The target is an FCP1 homology domain-containing protein from Pentapetalae.

Target sequence: MKRTIILDLDETLVHATTHLPGVKHDFMVMVKMEREIMPIFVVKRPGVTEFLERLGENYKVVVFTAGLEEYASQVLDKLDKNGVISQRLYRDSCTEVNGKYVKDLSLVVGKDLRSALIVNDNPSSYSLQPENGVPIKAFVDDLKDQELLNLVEFLESCYAYEDMRDAVTDLLAN

Starting binder sequence: SEIEEAIKRRKEVVKVKKEELVELIEKNGDYSKAVKMYKKFFDLINVEFDEEKLEKVIKKRKR

Here is the predicted structure of the unmutated complex.
Amino acid sequence: MKRTIILDLDETLVHATTHLPGVKHDFMVMVKMEREIMPIFVVKRPGVTEFLERLGENYKVVVFTAGLEEYASQVLDKLDKNGVISQRLYRDSCTEVNGKYVKDLSLVVGKDLRSALIVNDNPSSYSLQPENGVPIKAFVDDLKDQELLNLVEFLESCYAYEDMRDAVTDLLAN
Amino acid sequence: SEIEEAIKRRKEVVKVKKEELVELIEKNGDYSKAVKMYKKFFDLINVEFDEEKLEKVIKKRKR
Repeated sequence: MKRTIILDLDETLVHATTHLPGVKHDFMVMVKMEREIMPIFVVKRPGVTEFLERLGENYKVVVFTAGLEEYASQVLDKLDKNGVISQRLYRDSCTEVNGKYVKDLSLVVGKDLRSALIVNDNPSSYSLQPENGVPIKAFVDDLKDQELLNLVEFLESCYAYEDMRDAVTDLLAN
Repeated sequence: SEIEEAIKRRKEVVKVKKEELVELIEKNGDYSKAVKMYKKFFDLINVEFDEEKLEKVIKKRKR
């Protein structure tokens, strides 16, 4: 069975605003409010398309977001035109813990936690399986950001581990 | 630690989004419509929205 990389959306792969950002946005999505349409401007994190394509070569790629489907599905449709993401989980798949949405990795890989990692800018999101979390600096608008490029090299190296959590332990030790 | 730094950066991201809302309200001049829009937006992306705290920030900027 392919091993799995689980990705957050907002501030990990993209940054979204309701006003024109100070940098050029990459695309826009539209969310319906009662009698109006709210435009949402999206800036892609540098390297996200290559990141997804490289991960898809050896991993099952899953997006797990605490965002609502009506927003996040539109973003993912524009972000993942090549269909690399094989599964999309939204807020309705999160577990609510103390008023916060938490991502339970067992919904994706059951008990086989050795075969999955989650990438998220907010560590509280993976608090149910903290050993499976790969931290990443939150993305807002730094178009010189190299975080995904560095991360894909690390994640490609994780495939050699019997337990991918050991790769994360090694990373965080230095 | 890297985990502690990620938590600190997450709090910074939330603050930035609140400042973006204040700027939009100041540009549009329609406070009620802007608040409804940002309540919806913050809910869509799972960001906590504190309307009372926002009103204090807006009043402070307007003087």

Every structure and outcome described here is a computed prediction, and none has been measured.

The first variant combines Phe41→Leu and Leu44→Phe in the binder's second helix, and the pair is predicted to strongly disfavor binding. In the starting design, Phe41 lies against target Ala16, Thr17, Thr18, Met38 and Ile40, while Leu44 nestles among target Val31, Leu68, Glu70 and Tyr71. The edits shrink one hydrophobic side chain and enlarge the other, and the variant cannot be placed reliably on the target. Either could be responsible. The starting sequence remains the working design.

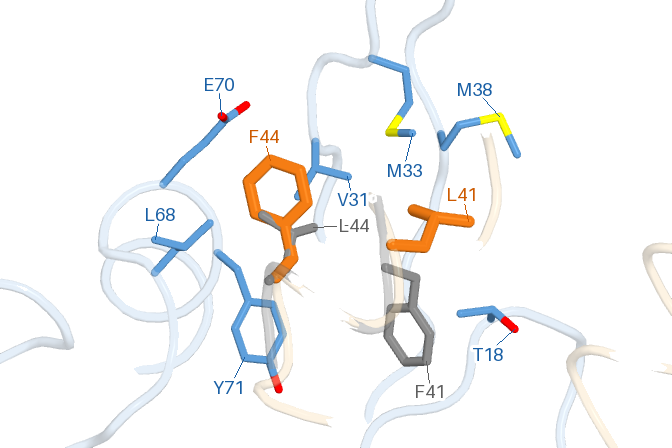
Phe41→Leu and Leu44→Phe near target Thr18, Met38 and Tyr71, with old side chains in gray, new ones in orange and target residues in blue. The close-ups each come from a single predicted structure, whose polar contacts are dashed; the text follows the consensus of the predictions, so the two can differ.

Pairing Lys17→Arg, in the first helix, with Leu44→Phe renders the binder neither more nor less potent in the prediction. Arg17 keeps the lysine's salt bridge to target Glu11 and adds a hydrogen bond to the backbone of target Ala16. Phe44 keeps the leucine's contacts and also reaches target Met38. However, binder Lys40 loses target Met38 and Glu70, and binder Lys33 loses its salt bridge to target Glu36. Gains and losses may cancel, and neither edit is kept.

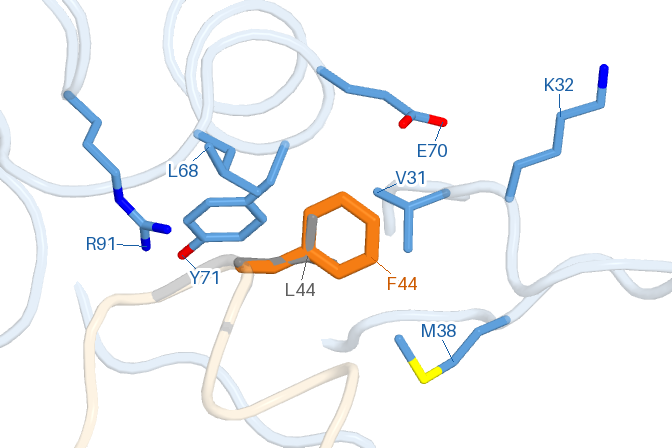
Leu44→Phe among target Val31, Met38, Leu68, Glu70 and Tyr71.

Following Val13→Thr in the first helix and Asp43→Glu in the second, predicted binding is essentially unaltered. Threonine, similar in size to valine, still rests against target Glu11. Glu43 retains a backbone hydrogen bond with target Arg91 but trades the salt bridge to that residue for contact with target Leu68. The working design stays as it is.

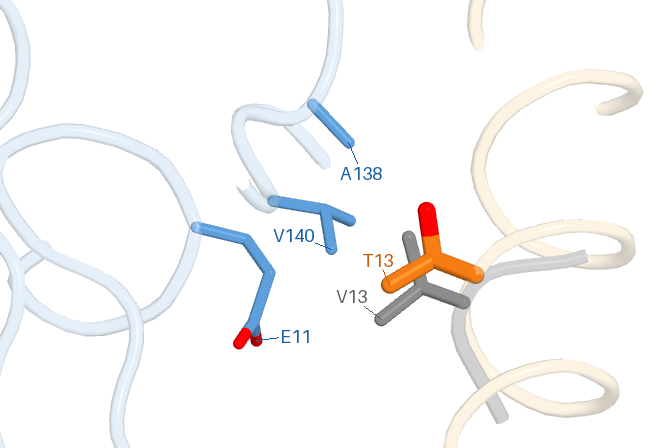
Val13→Thr beside target Glu11, Ala138 and Val140.

Owing to Tyr38→Arg and Phe41→Met, both in the second helix, the modelled complex weakens greatly. Tyr38 hydrogen-bonds to target Thr18, part of the surface that Phe41 covers, whereas the variant has no dependable binding geometry. Flexible methionine may be a poor substitute for a flat ring, although the new charge could also contribute. Both edits are dropped.

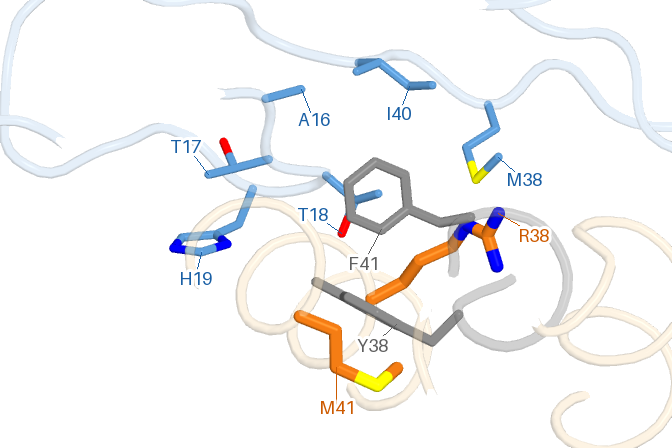
Tyr38→Arg and Phe41→Met overlaid on the working design's pose, near target Thr18, His19, Met38 and Ile40.

The sequence containing Lys40→Arg and Phe41→Val is predicted to bind more loosely. Lys40 ordinarily leans on target Met38 and forms a salt bridge with target Glu70, but the variant's placement is uncertain. Arginine preserves the charge while valine removes much of the hydrophobic surface at position 41, making the latter the likelier cause. The pair is set aside.

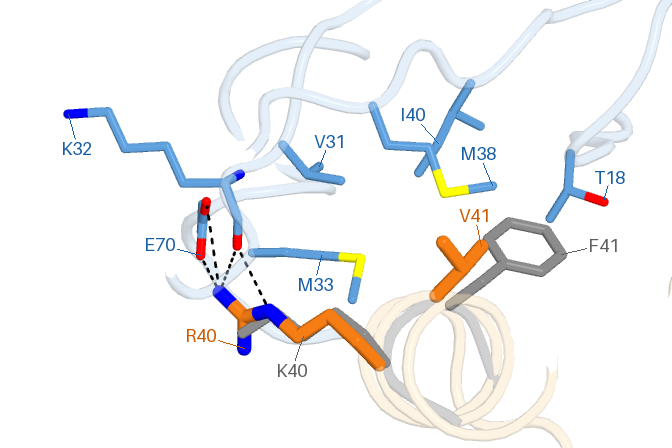
Lys40→Arg and Phe41→Val with target Thr18, Met38, Ile40 and Glu70.

In the variant with Glu2→Lys and Lys17→Arg, computed recognition of the target improves over the working design. Near the start of the first helix, Lys2 keeps the contact with target Leu172 and adds target Pro135. Arg17 again uses its broad guanidinium group to engage both target Glu11 and the Ala16 backbone. The credit cannot be divided between the edits, and both enter the working design.

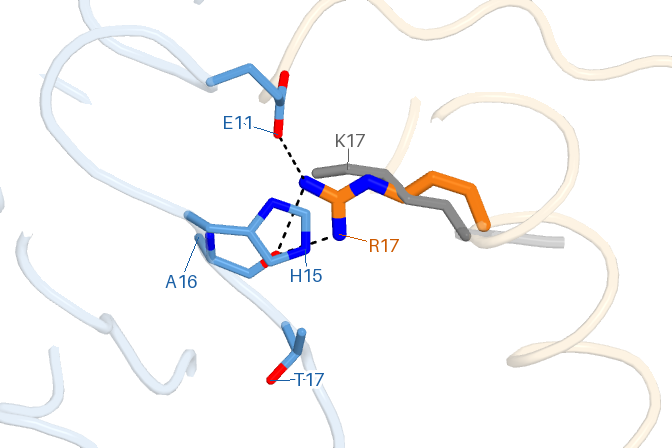
Lys17→Arg beside target Glu11, His15, Ala16 and Thr17.

Arg17→Val within the binding region is predicted to disfavor binding sharply. Valine is short and uncharged, so it can supply neither the salt bridge to target Glu11 nor the hydrogen bond to target Ala16, and no trustworthy arrangement of the complex emerges. This single edit suggests that the site needs a long, positive side chain. Arg17 stays.

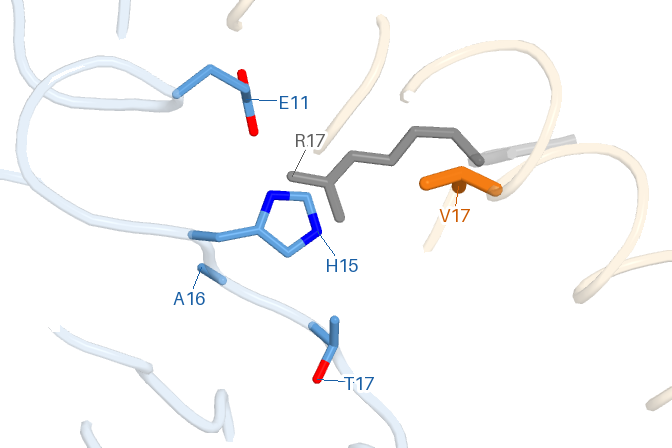
Arg17→Val superimposed on the working design's pose, with target Glu11, His15 and Ala16.

Together, Arg10→Tyr and Arg17→Ala render the binder far less potent in the prediction. In the working design, Arg10 of the first helix pairs with target Asp121 and lies against target Asn122. The variant's contacts cannot be assigned with confidence. Removing Arg17 could account for the decline by itself, so little can be inferred about tyrosine at position 10. Neither edit is retained.

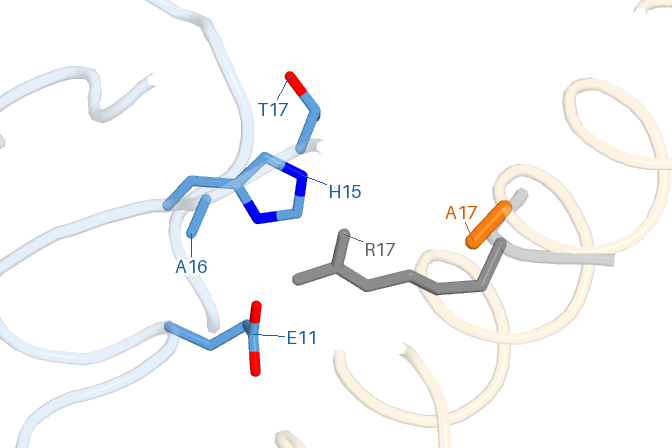
Arg17→Ala overlaid on the working design's pose, near target Glu11 and Ala16.

Following Glu26→Lys and Asn46→Gly, modelled binding is about the same. Position 26, in the first helix, makes no lasting target contact with either charge. Asn46, in the loop after the second helix, rests on target Ala66, whereas glycine only grazes target Ala66, Gly67 and Arg91. Contacts elsewhere are both gained and lost, and the working design is unchanged.

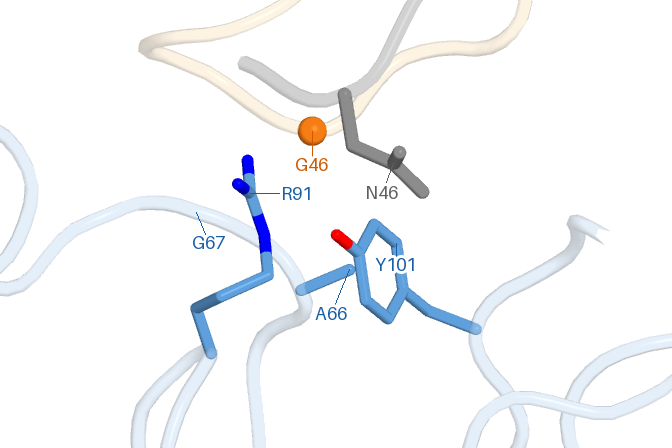
Asn46→Gly near target Ala66, Gly67, Arg91 and Tyr101.

Owing to Lys27→Glu in the first helix, the predicted complex weakens. The lysine has no persistent partner on the target, and the glutamate merely brushes target His19. Binder Glu20 shifts from target His19 to His15 and binder Val16 gains target Val140, while binder Ile7 and Met37 lose target Pro123 and Met38, respectively. The charge reversal may act indirectly, but the contacts give no clear cause. Lys27 is kept.

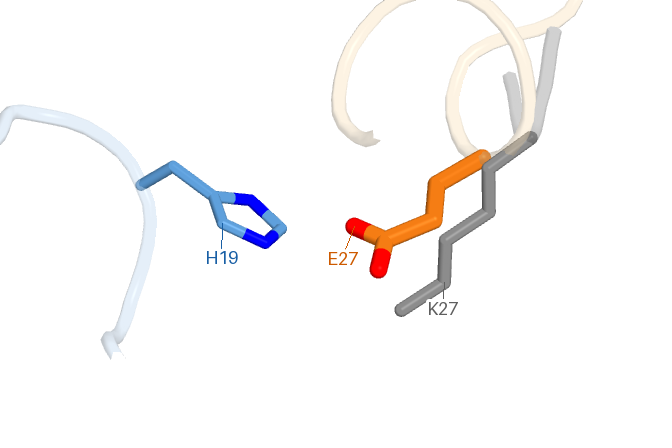
Lys27→Glu and target His19.

The sequence containing Val16→Ile is expected to bind more tightly. Neither side chain at this first-helix position touches the target consistently. Elsewhere, a salt bridge forms between binder Lys36 and target Glu34, and another disappears between binder Glu48 and target Lys100. These changes do not readily explain the gain. Ile16 joins Lys2 and Arg17 in the working design.

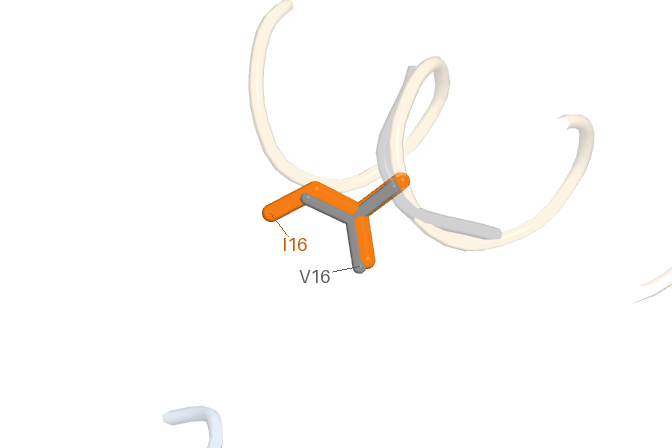
Val16→Ile, with no target residue near enough to be drawn.

In the variant with Arg10→Thr and Tyr38→Asn, predicted recognition is better than in the working design. By this stage Arg10 contacts only target Asn122, without its earlier salt bridge. Threonine preserves that contact and adds a hydrogen bond to the backbone of target Asp121. Asn38 keeps the tyrosine's hydrogen bond to target Thr18 but gives up one to target His19. Compact polar groups appear sufficient at both sites, though neither edit is tested alone. Both are carried forward.

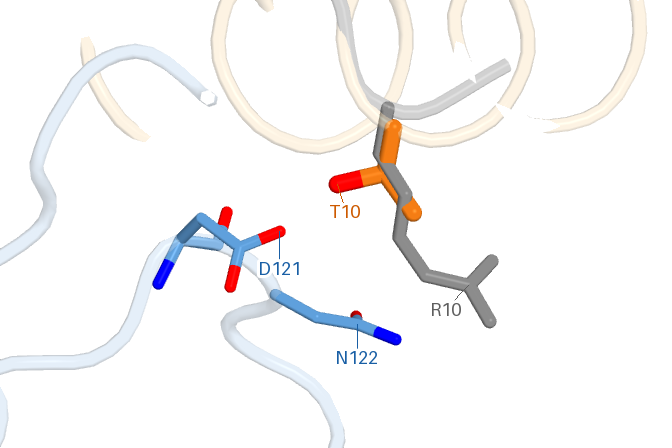
Arg10→Thr beside target Asp121 and Asn122.

Ala6→Leu, on the binding face of the first helix, strongly disfavors binding in the prediction. Alanine sits against target Pro123, and leucine extends to target Pro135 as well. Yet binder Ile3 loses its own contact with Pro135, and binder Lys2 loses target Leu172. The added bulk probably pushes this end of the helix out of its close fit, so a new contact comes at its neighbors' expense. Ala6 is retained.

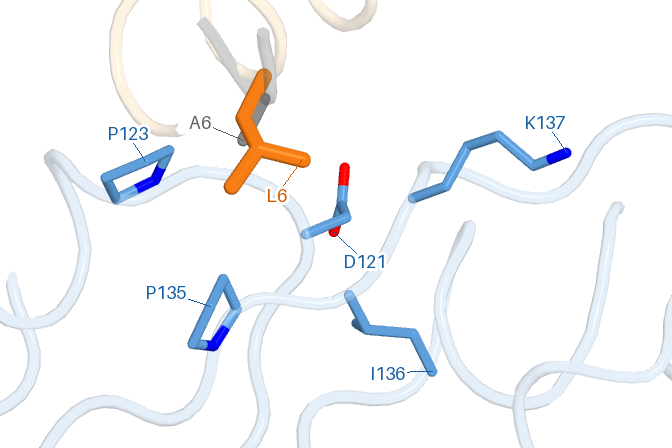
Ala6→Leu among target Asp121, Pro123, Pro135 and Lys137.

Combining Glu20→Asp with Leu44→Phe renders the modelled binder much less potent. Glu20, in the first helix, normally lies against target His19, and Leu44 fills its site beside target Leu68 and Tyr71. The variant finds no convincing position on the target. Because Phe44 is tolerated in an earlier pairing, suspicion falls on the shorter reach of aspartate, although the surrounding sequence has since changed. Both edits are discarded.

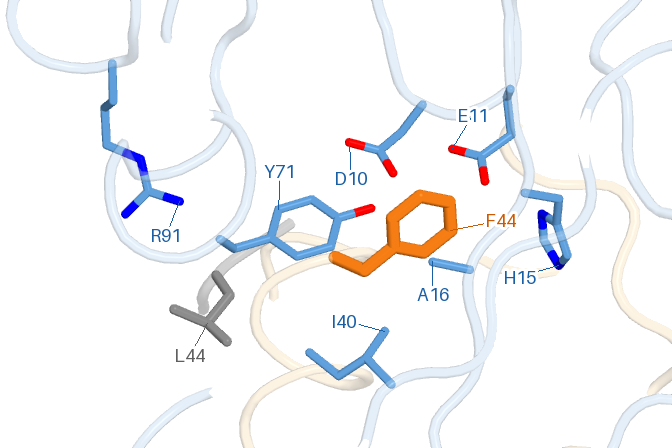
Leu44→Phe superimposed on the working design's pose, with target Ile40, Tyr71 and Arg91.

Following Met37→Ala in the second helix, predicted binding is greatly reduced. Methionine spans target Met33 and Met38, whereas alanine makes only glancing contact with Met38. The long, flexible side chain seems to be needed to cover this hydrophobic patch, and the working design keeps it.

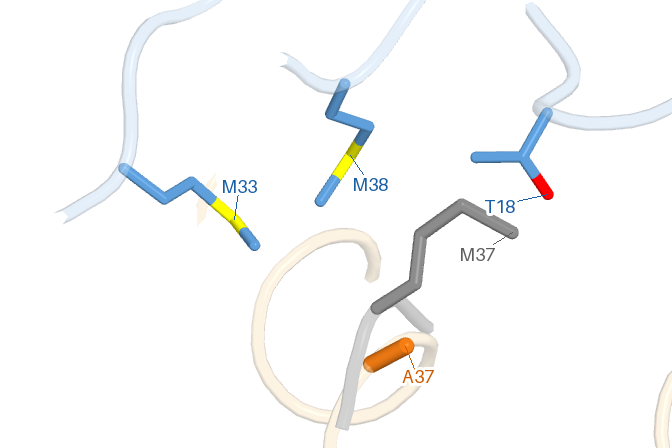
Met37→Ala near target Thr18, Met33 and Met38.

Owing to Phe41→Trp, the computed complex weakens severely. Phenylalanine fits between target residues 16 to 18 and target Met38 and Ile40, but with tryptophan the binder has no well-defined placement. Aromatic character alone is apparently insufficient, and the larger ring system may crowd the site. Phe41 stays.

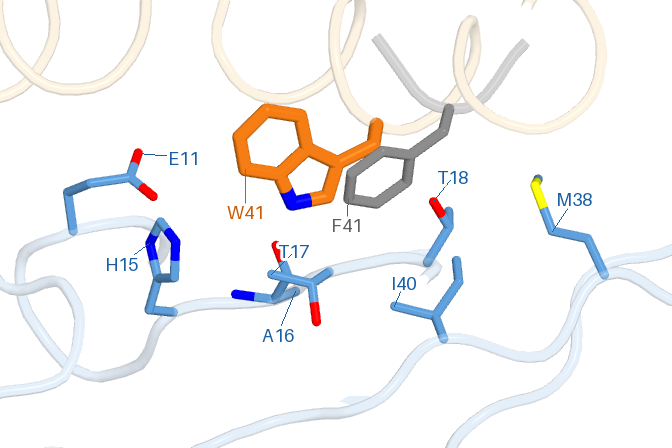
Phe41→Trp overlaid on the working design's pose, among target Ala16, Thr18, Met38 and Ile40.

The sequence containing Leu44→Met and Ile45→Trp is predicted to bind far more loosely. Both original residues meet target Tyr71 at the end of the second helix, where Leu44 also shares a backbone-to-backbone hydrogen bond with target Leu68. The variant's contacts are unresolved. Such a close approach may leave no room for tryptophan, though methionine could share the blame. Neither edit is adopted.

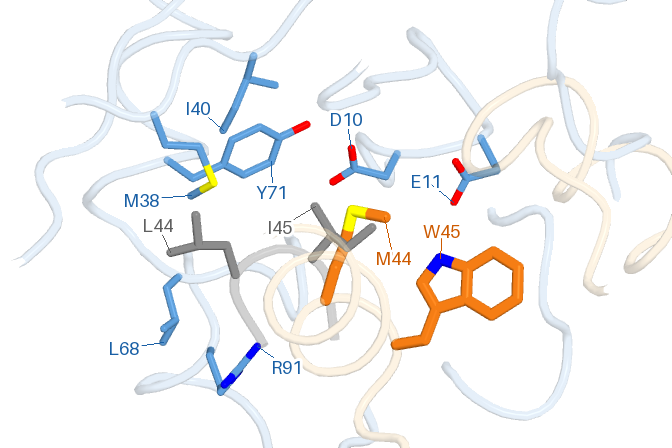
Leu44→Met and Ile45→Trp placed on the working design's pose, near target Asp10, Leu68 and Tyr71.

In the variant with Glu20→Asp and Lys33→Tyr, predicted recognition is much poorer than in the working design. Glu20 rests against target His19, while Lys33, in the second helix, now only skims target Glu36. The edited binder cannot be positioned reliably. Both variants containing Asp20 fare badly, which suggests that side-chain length matters there, although neither isolates the edit. The working design stands.

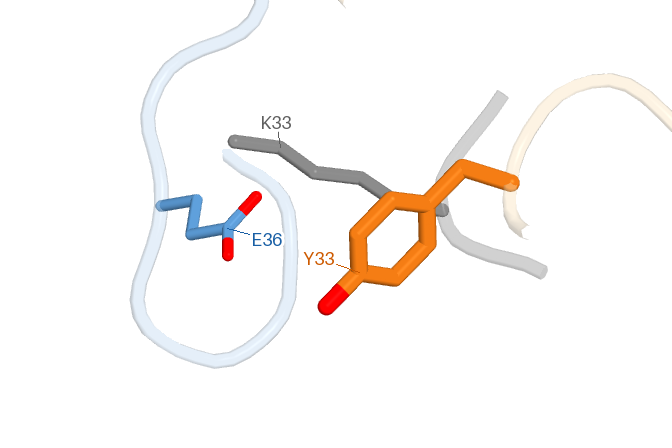
Lys33→Tyr superimposed on the working design's pose, beside target Glu36.

The best design overall carries Glu2→Lys, Arg10→Thr, Val16→Ile, Lys17→Arg and Tyr38→Asn. It is predicted to bind far better than the starting design, and its interface is modelled with confidence.

Final binder sequence: SKIEEAIKRTKEVVKIRKEELVELIEKNGDYSKAVKMNKKFFDLINVEFDEEKLEKVIKKRKR

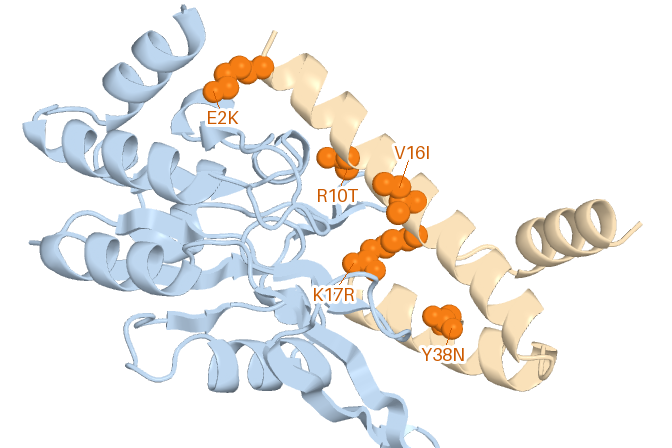
The whole final complex, with the target in pale blue, the binder in pale orange and side chains that differ from the start as orange spheres.

Against this target, the predictions favor a binder whose second helix presents closely fitted hydrophobic side chains. Met37 covers target Met33 and Met38, Phe41 lies between target Thr18 and Ile40, and Leu44 and Ile45 gather around target Tyr71. Every variant that replaces Phe41 fares worse, whether the substitute is smaller or larger. Nearby, a hydrogen-bonding residue such as Asn38 suits target Thr18.

Along the first helix, the predictions favor a small residue at position 6 against target Pro123, and a long, positive one at position 17 to reach target Glu11 and the Ala16 backbone. On the less direct evidence of paired edits, they also favor Lys2 near target Leu172, Thr10 beside the target's Asp121 backbone and Glu20 against target His19. Ile16 is preferred to valine and Lys27 to glutamate, for reasons the contacts leave open. The changes to avoid, by these predictions, are added bulk at position 6, short side chains at 17 or 37, replacement of Phe41 and, more tentatively, aspartate at 20 or tryptophan at 45.